# Fitting a minibinder to a GNAT family N-acetyltransferase

The site on this GNAT family N-acetyltransferase from Myxococcota posed a problem of mixed chemistry. Its helices offered small alanines and broad aromatic rings, arginines lay among them, and nearby strands exposed backbone groups in need of hydrogen-bond partners. A 65-residue minibinder, made of three helices and a C-terminal tail, had to accommodate all of these at once. Every structure and binding outcome described here was computed, not measured.

Target sequence: MASYEIRPLQSDDFEDIMRLEEEIFGGDGEPLLGPYYVRLCCDFMQHTCFIARIDGRAAGYLLSFVRDREAYCTTLAVVKEFQGTRVVHKLVQAFMRAIVDEVDACWFTVKEDNLPARAIHAWLGAENVDVRHDFYGPGDERIVSRINRDVLARFKQRYQRMGLLSEGDRALPPPPSAFGRRVQTSGASA

Starting binder: DDELDKLVKQFVKFAEDLLEDYKEEFGSDDDDDDYEAFKKFIEELVKQAKENGTPEQLRKHLNRN

Predicted structure:
């Protein structure tokens, strides 16, 4: 039926992500991501950010960044008409495959009453480790959850057994050759 | 009400798809300890949705940290 593509972000996905932000979150009173962060995801953090396209139309995305072997998933969004489909879990699977050999932890924050997001985080093996109050302002409570190194190792082994990872490299995106070699505080001494 | 019932059914289907896809994508047997813990957690979320769910809790607009 539908043809769908899950892939790392590219520079020219910027306008689609900005449009999807407004479509998915604009009516809910949630603050929208600004173009600054979305541009960073499209151009400098592509390796662990993903877009879903269904019959050529942008339908969802996952944004994250990695620092010092830890990932933080900042946004996971799917348009309403595809929320009852497997688009969302295909996005998170692509993300998980990209990070299992790159990080020692993956972090999420989520409102307690966001049951679908909590289900996804649990599906990825995250445990609730803290509750933060006033996270983005007074009254903004967030559950903090984390996928730990042992869970990541178990998922890596399962992916290898199923042939879903390349040995010694990630199977999905090209390496981030333009990003990680600047003279900033990178992990280059590792 | 009609909105709540629709959202609960949508969440239950979403949860069932996650359970099914866990096996397909990860290749786990049903007696995998990680799978069993996940299934138990999902069953609790489904129970919460059916017993105490509100439209606000069950609308699928995904995570914004």
């Amino acid at each position: 039926m539908a043809s769908y593509e899950i892939r790392p972000l590219q520079s020219d996905d910027f306008e689609d992500i900005m449009r999807l932000e407004e479509e998915i979150f604009g009516g809910d009173g949630e603050p929208l991501l600004g173009p600054y962060y979305v541009r960073l995801c499209c151009d400098f953090m592509q390796h662990t950010c993903f877009i879903a396209r269904i019959d050529g139309r942008a339908a969802g995305y996952l944004l994250s960044f990695v620092r010092d072997r830890e990932a933080y998933c900042t946004t996971l969004a799917v348009v309403k008409e595809f929320q009852g489909t497997r688009v969302v879990h295909k996005l998170v699977q692509a993300f998980m495959r990209a990070i299992v050999d790159e990080v020692d932890a993956c972090w999420f924050t989520v409102k307690e009453d966001n049951l679908p997001a909590r289900a996804i985080h649990a599906w990825l093996g995250a445990e609730n480790v803290d509750v933060r109050h006033d996270f983005y302002g007074p009254g903004d409570e967030r559950i903090v959850s984390r996928i730990n190194r042992d869970v990541l190792a178990r998922f890596k082994q399962r992916y290898q057994r199923m042939g879903l990872l390349s040995e010694g490299d990630r199977a999905l995106p090209p390496p981030p050759s333009a990003f990680g070699r600047r003279v900033q505080t990178s992990g280059a001494s590792a | 009400d009609d909105e709540l019932d629709k959202l609960v059914k949508q969440f239950v289907k979403f949860a069932e798809d996650l359970l099914e896809d866990y096996k397909e994508e990860f290749g786990s047997d049903d007696d995998d300890d990680d799978y069993e813990a996940f299934k138990k957690f999902i069953e609790e979320l489904v129970k919460q949705a059916k017993e105490n769910g509100t439209p606000e809790q069950l609308r699928k607009h995904l995570n914004r940290n």

Each mutant was compared with the baseline, the best design up to that point. Substitutions were always in the binder, and the residues they touched belonged to the target.

## The tail and the adjoining helices

The first substitution was N63→F. In the tail, N63 had rested against target H121 and made a backbone hydrogen bond with L76. Predicted affinity was essentially unchanged. The phenylalanine kept that bond and reached further, to target C73, T75, F108 and A117, while binder D21 lost its hydrogen bond to target H89. A wider set of contacts was not enough to displace the baseline.

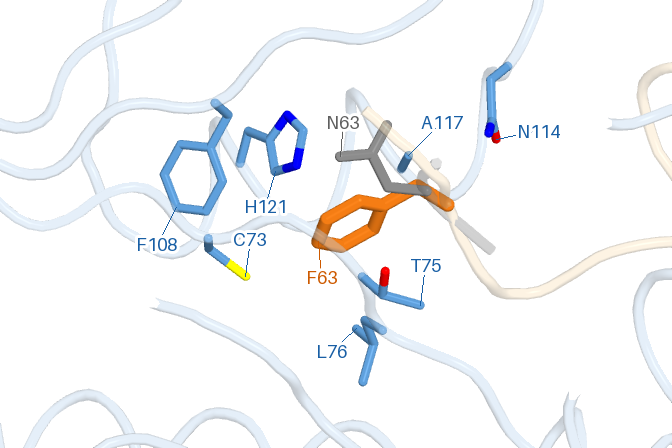
N63→F beside target C73, L76, F108 and H121, with the old side chain gray, the new one orange and target residues blue, as in all close-ups. Dashes in these pictures mark polar contacts in a single prediction; the text goes by what most predictions agree on, which may be fewer bonds.

Next came D21→E + G27→P + A49→R + R64→I. Binder D21 had engaged target R86 and H89, G27 had no steady partner, and A49 grazed L115. R64 had formed a salt bridge with target E21 and lain against F25 and L33. The result was a large predicted loss. No reliable binding arrangement emerged. Removing the R64 salt bridge may have contributed, but the substitutions could not be judged separately.

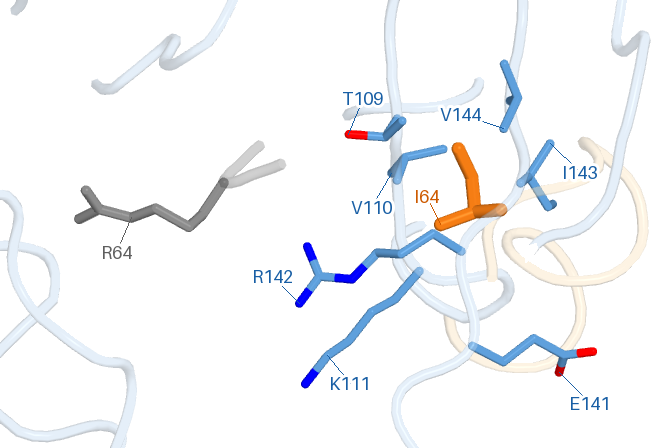
R64→I overlaid on the baseline's pose, near target T109, K111 and R142.

In E25→Y + F38→M + L45→D + R64→M, the tail arginine changed along with helix positions that had touched target Q93 (binder E25), A122 and W123 (F38), and R118 and A119 (L45). This mutant was predicted to bind far more weakly, and its placement was uncertain. A carboxylate against A119 and an uncharged side chain beside target E21 were both plausible liabilities, though neither was isolated.

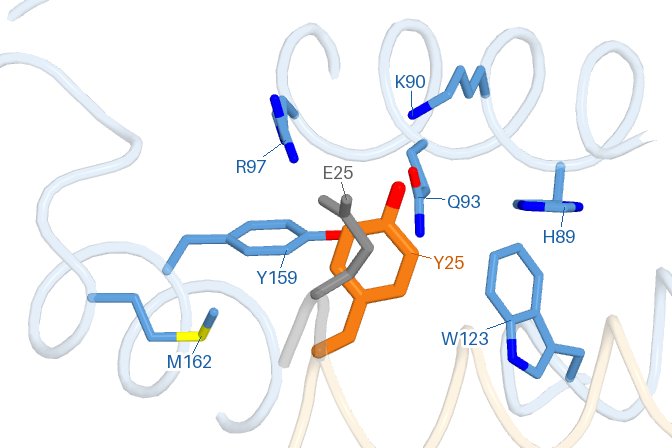
E25→Y overlaid on the baseline's pose, near target Q93, R97 and Y159.

E56→F altered a helix 3 residue with no lasting target contact. Predicted binding stayed level. The ring only brushed target D28, probably finding too little nonpolar surface to matter, and the starting design remained the baseline.

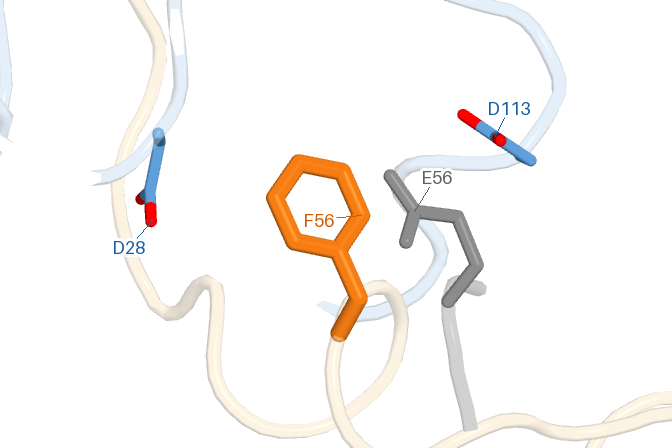
E56→F with target D28 and D113.

## Helix 2 and the approach to the tail

F38→L replaced a helix 2 ring that had leaned on target A122 and W123. It brought a predicted gain and became the baseline. Leucine kept both partners. Elsewhere, binder E24 gained a salt bridge with target R86, E25 reached Y159 and H61 reached I24, while L62 left A77. The smaller side chain may have let the helices settle more comfortably around the tryptophan.

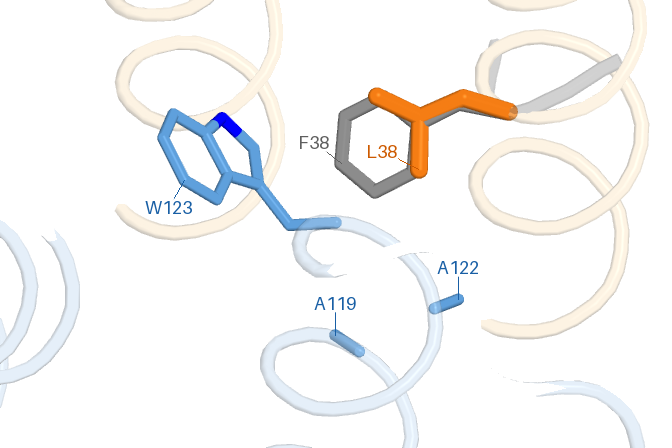
F38→L with target A119, A122 and W123.

K60→R changed a tail lysine that had only skimmed target Q83. There was no appreciable predicted change, and the baseline stood. The arginine formed a salt bridge with target D113 but also approached the positive K111, so attraction and repulsion may have cancelled.

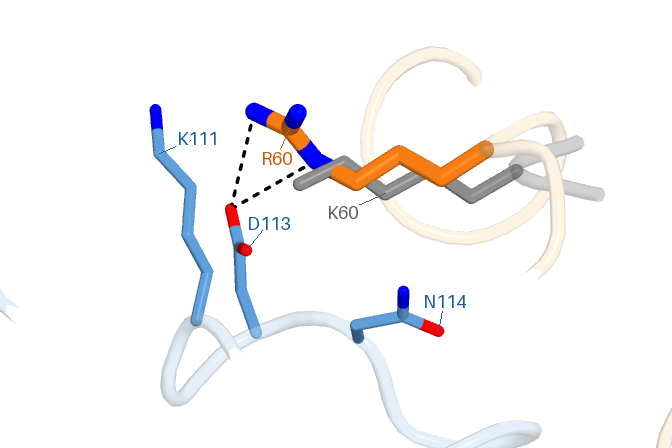
K60→R with target K111, D113 and N114.

F11→W + L18→G + E20→Q + E25→G reworked helix 1. F11 had covered target L115 and P116, and L18 had contacted H89, A119, I120 and W123. E20 had paired with R86, and E25 with R97 while also touching Q93, Y159 and M162. Predicted affinity was far lower, with no dependable model of the complex. Glycines remove side-chain contacts and tend to destabilize helices, a likely but unseparated part of the cost.

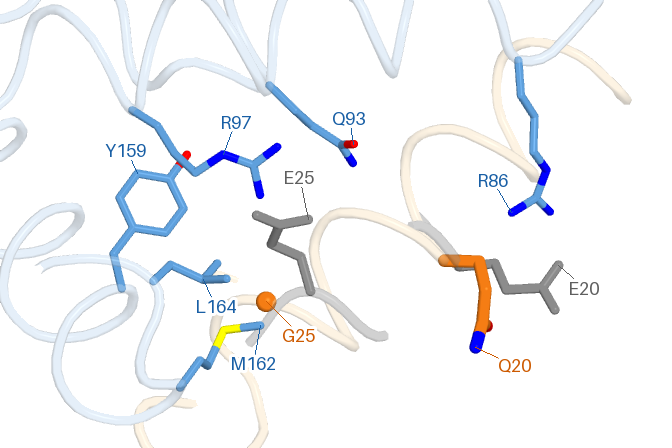
E25→G and E20→Q overlaid on the baseline's pose, near target R86, Q93, R97 and Y159.

H61→R exchanged a histidine that had sat against target I24 and F25. The mutant was predicted to bind about as well as the baseline, which was retained. Arginine hydrogen-bonded to target Q83 instead, while binder D17 lost its salt bridge with R86 and F14 lost touch with V88. This looked like an even trade.

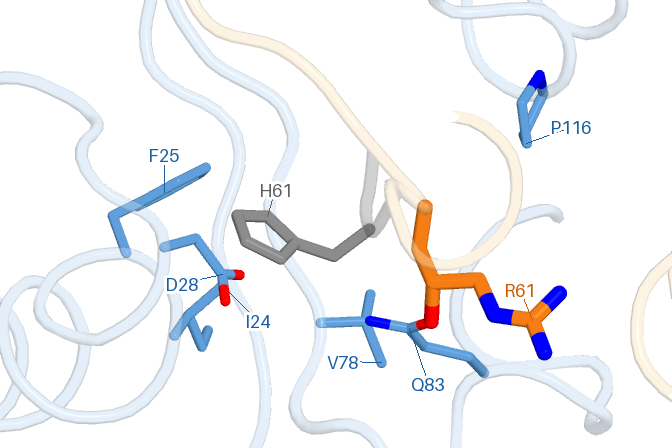
H61→R with target I24, F25 and Q83.

D21→L + K60→R + H61→R + N63→F joined a helix 1 substitution to the tail changes seen earlier. Binder D21 had bonded to target R86 and H89, K60 had grazed Q83, H61 had touched I24 and F25, and N63 had hydrogen-bonded to L76 and N114. The combination was predicted to bind more tightly, and all of it was carried forward.

L21 lay against target H89, R60 paired with D113, R61 met Q83, and F63 nestled among C73, L76, F108, A117 and H121. Each tail substitution had been neutral alone, though N63→F was tried on an earlier baseline. D21→L was never tried alone, so the gain could have come from the leucine or from the changes acting together.

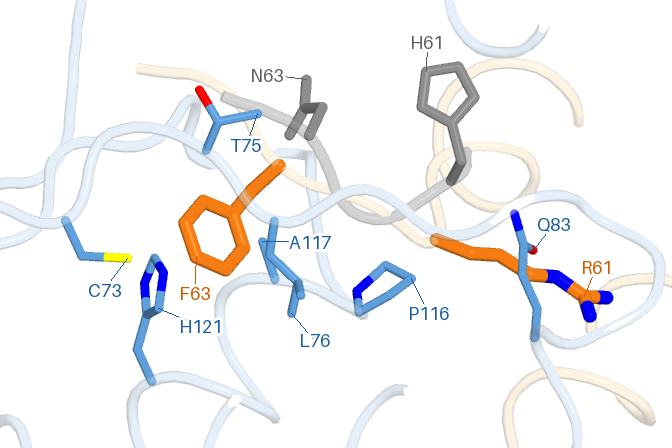
N63→F and H61→R with target C73, L76, Q83, A117 and H121.

## The nonpolar contacts

F11→W + L18→V + Q57→Y + F63→W changed residues that had touched target L115 and P116 (binder F11), A119 and W123 (L18), D113 (Q57), and the pocket around F108 (F63). A large predicted loss followed, and the binder had no well-defined position. Tryptophan may have been too bulky at either site, and valine suits helices less well than leucine, but no single cause could be assigned.

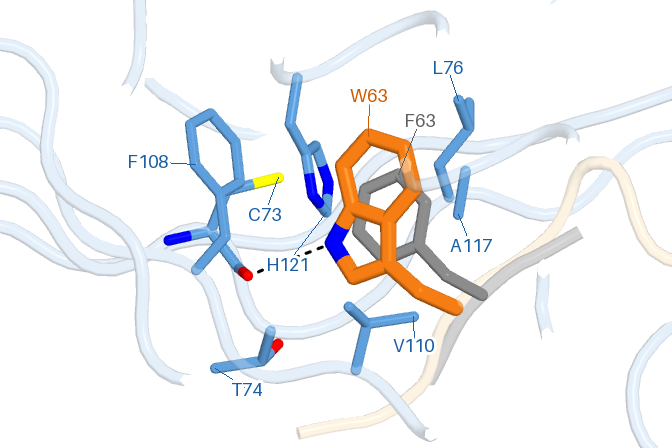
F63→W with target C73, L76, F108 and H121.

I42→S involved just one helix 2 residue, whose only partner had been target A119. Predicted affinity dropped steeply. Serine held no steady contact. The isoleucine had probably sealed the nonpolar surface over the alanine and may also have supported the binder's own core, so a modest contact could conceal an important residue.

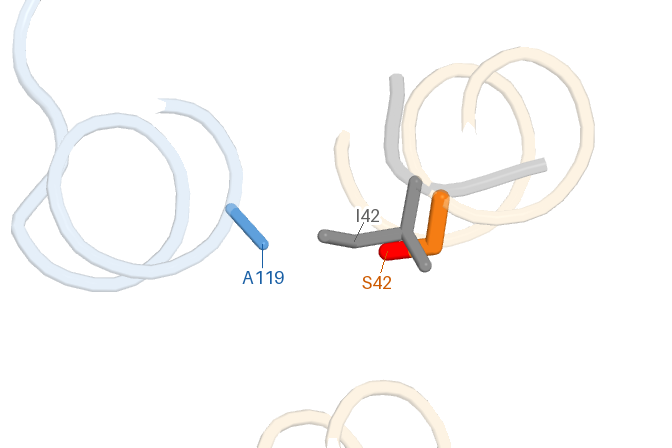
I42→S with target A119.

In F11→V + E24→K + L45→F + R64→K, binder F11 had covered target L115 and P116, E24 by then lacked a steady partner, and L45 had lain along R118 and A119. R64 had engaged target E21, F25 and the P31 backbone. The mutant was predicted to bind much more weakly, without a trustworthy docked structure. Lysine preserved the charge at 64 but not arginine's hydrogen-bonding geometry; the resized nonpolar residues could equally have been responsible.

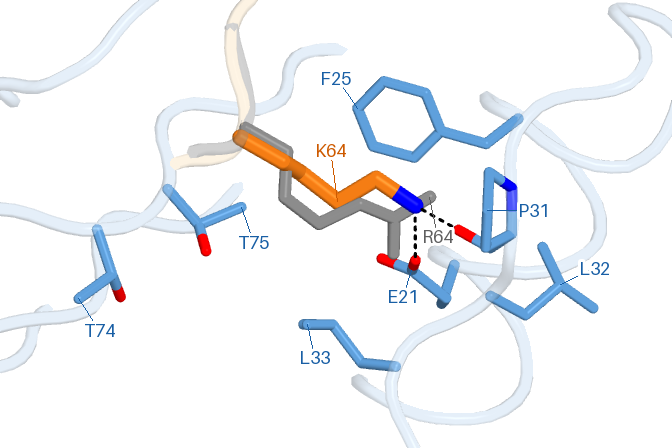
R64→K with target E21, F25, P31 and L33.

F14→K substituted a helix 1 ring that had rested on target P116 and I120. This was a large predicted loss. Lysine made no persistent contact, presumably because a flexible, charged side chain could not replace a ring on this nonpolar patch.

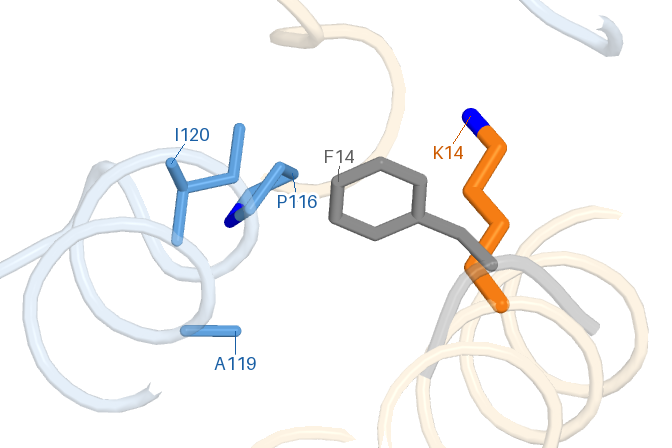
F14→K with target P116, A119 and I120.

Y22→F removed the hydroxyl from a helix 1 residue lying against target W123. Predicted affinity was higher, and this mutant became the baseline. The ring stayed on W123, while binder D31 gained salt bridges with target R158 and R161, and E25 lost a hydrogen bond to Q93. The hydroxyl had bonded to R158 in the starting design but no longer did, so dropping it may have spared an unsatisfied polar group and given D31 access.

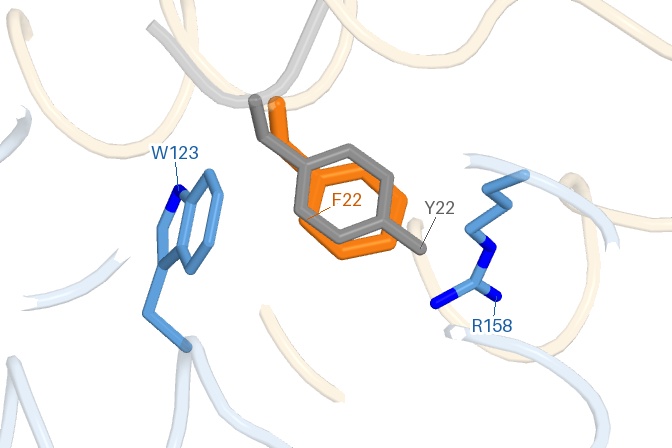
Y22→F with target W123 and R158.

## The polar edge of helix 2

A37→K lengthened a side chain that had no steady target partner. Predicted affinity hardly moved, leaving the baseline in place. Lysine formed a salt bridge with target E127, and binder D31 lost some contact with R158. A peripheral ion pair probably offered little over solvation by water.

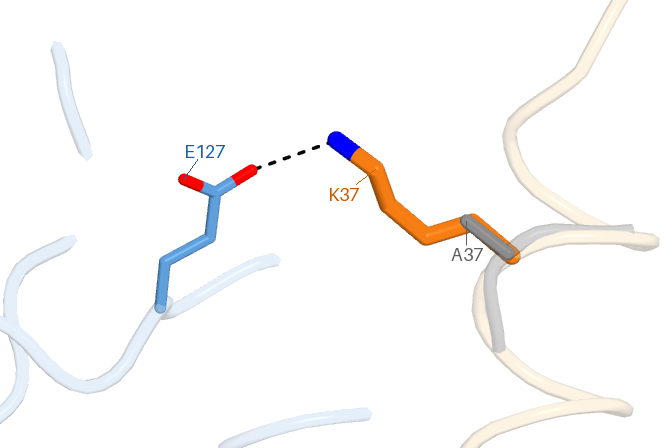
A37→K with target E127.

D34→K reversed the charge of a residue that had formed salt bridges with target R154 and R158. The mutant was predicted to bind more weakly. Lysine sat close to R154, and binder F26 lost contact with target W123, Y159 and M162. Repulsion likely replaced attraction and disturbed the neighboring aromatic cluster.

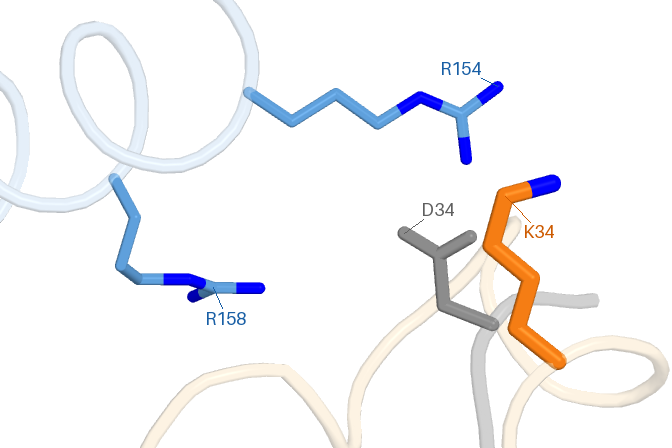
D34→K with target R154 and R158.

## The whole interface

The best design overall was the Y22→F mutant, carrying D21→L + Y22→F + F38→L + K60→R + H61→R + N63→F. It was predicted to bind far more tightly than the starting design, with a confidently modelled interface.

Final binder: DDELDKLVKQFVKFAEDLLELFKEEFGSDDDDDDYEALKKFIEELVKQAKENGTPEQLRRRLFRN

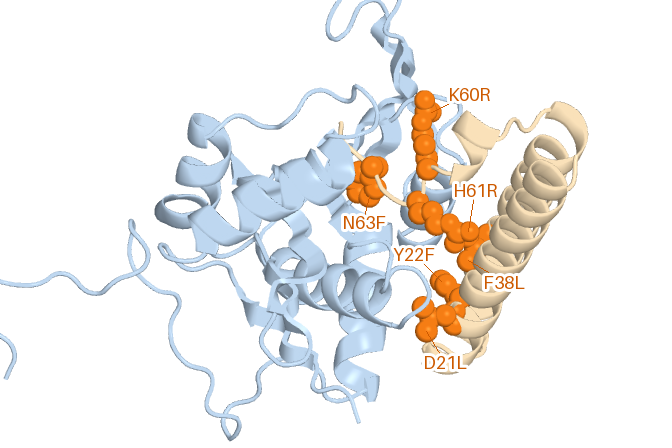
The whole final complex, with the target pale blue, the binder pale orange and side chains that differ from the start as orange spheres.

The predictions favored a nonpolar face over the target helix running from L115 to W123. Binder F14 and I42 had the clearest individual support, and against target W123, leucine was preferred to phenylalanine at 38 and phenylalanine to tyrosine at 22. Binder F11, L18, L21, F26, F41 and L45 completed that face, though none was tested alone. At its edge, the models favored acidic side chains facing target R154, R158 and R161, especially binder D34, with D31 alongside.

In the tail, the best model placed F63 in the pocket near target F108, paired R64 with target E21, and joined the backbones of binder 63 and 65 to target L76 and T74. Every mutant lacking R64 fared poorly, but always with other substitutions present, so keeping it was prudent rather than proven. The predictions argued against small polar or charged residues on the nonpolar face and against positive charge beside target R154, and gave little reward for isolated new contacts at the periphery.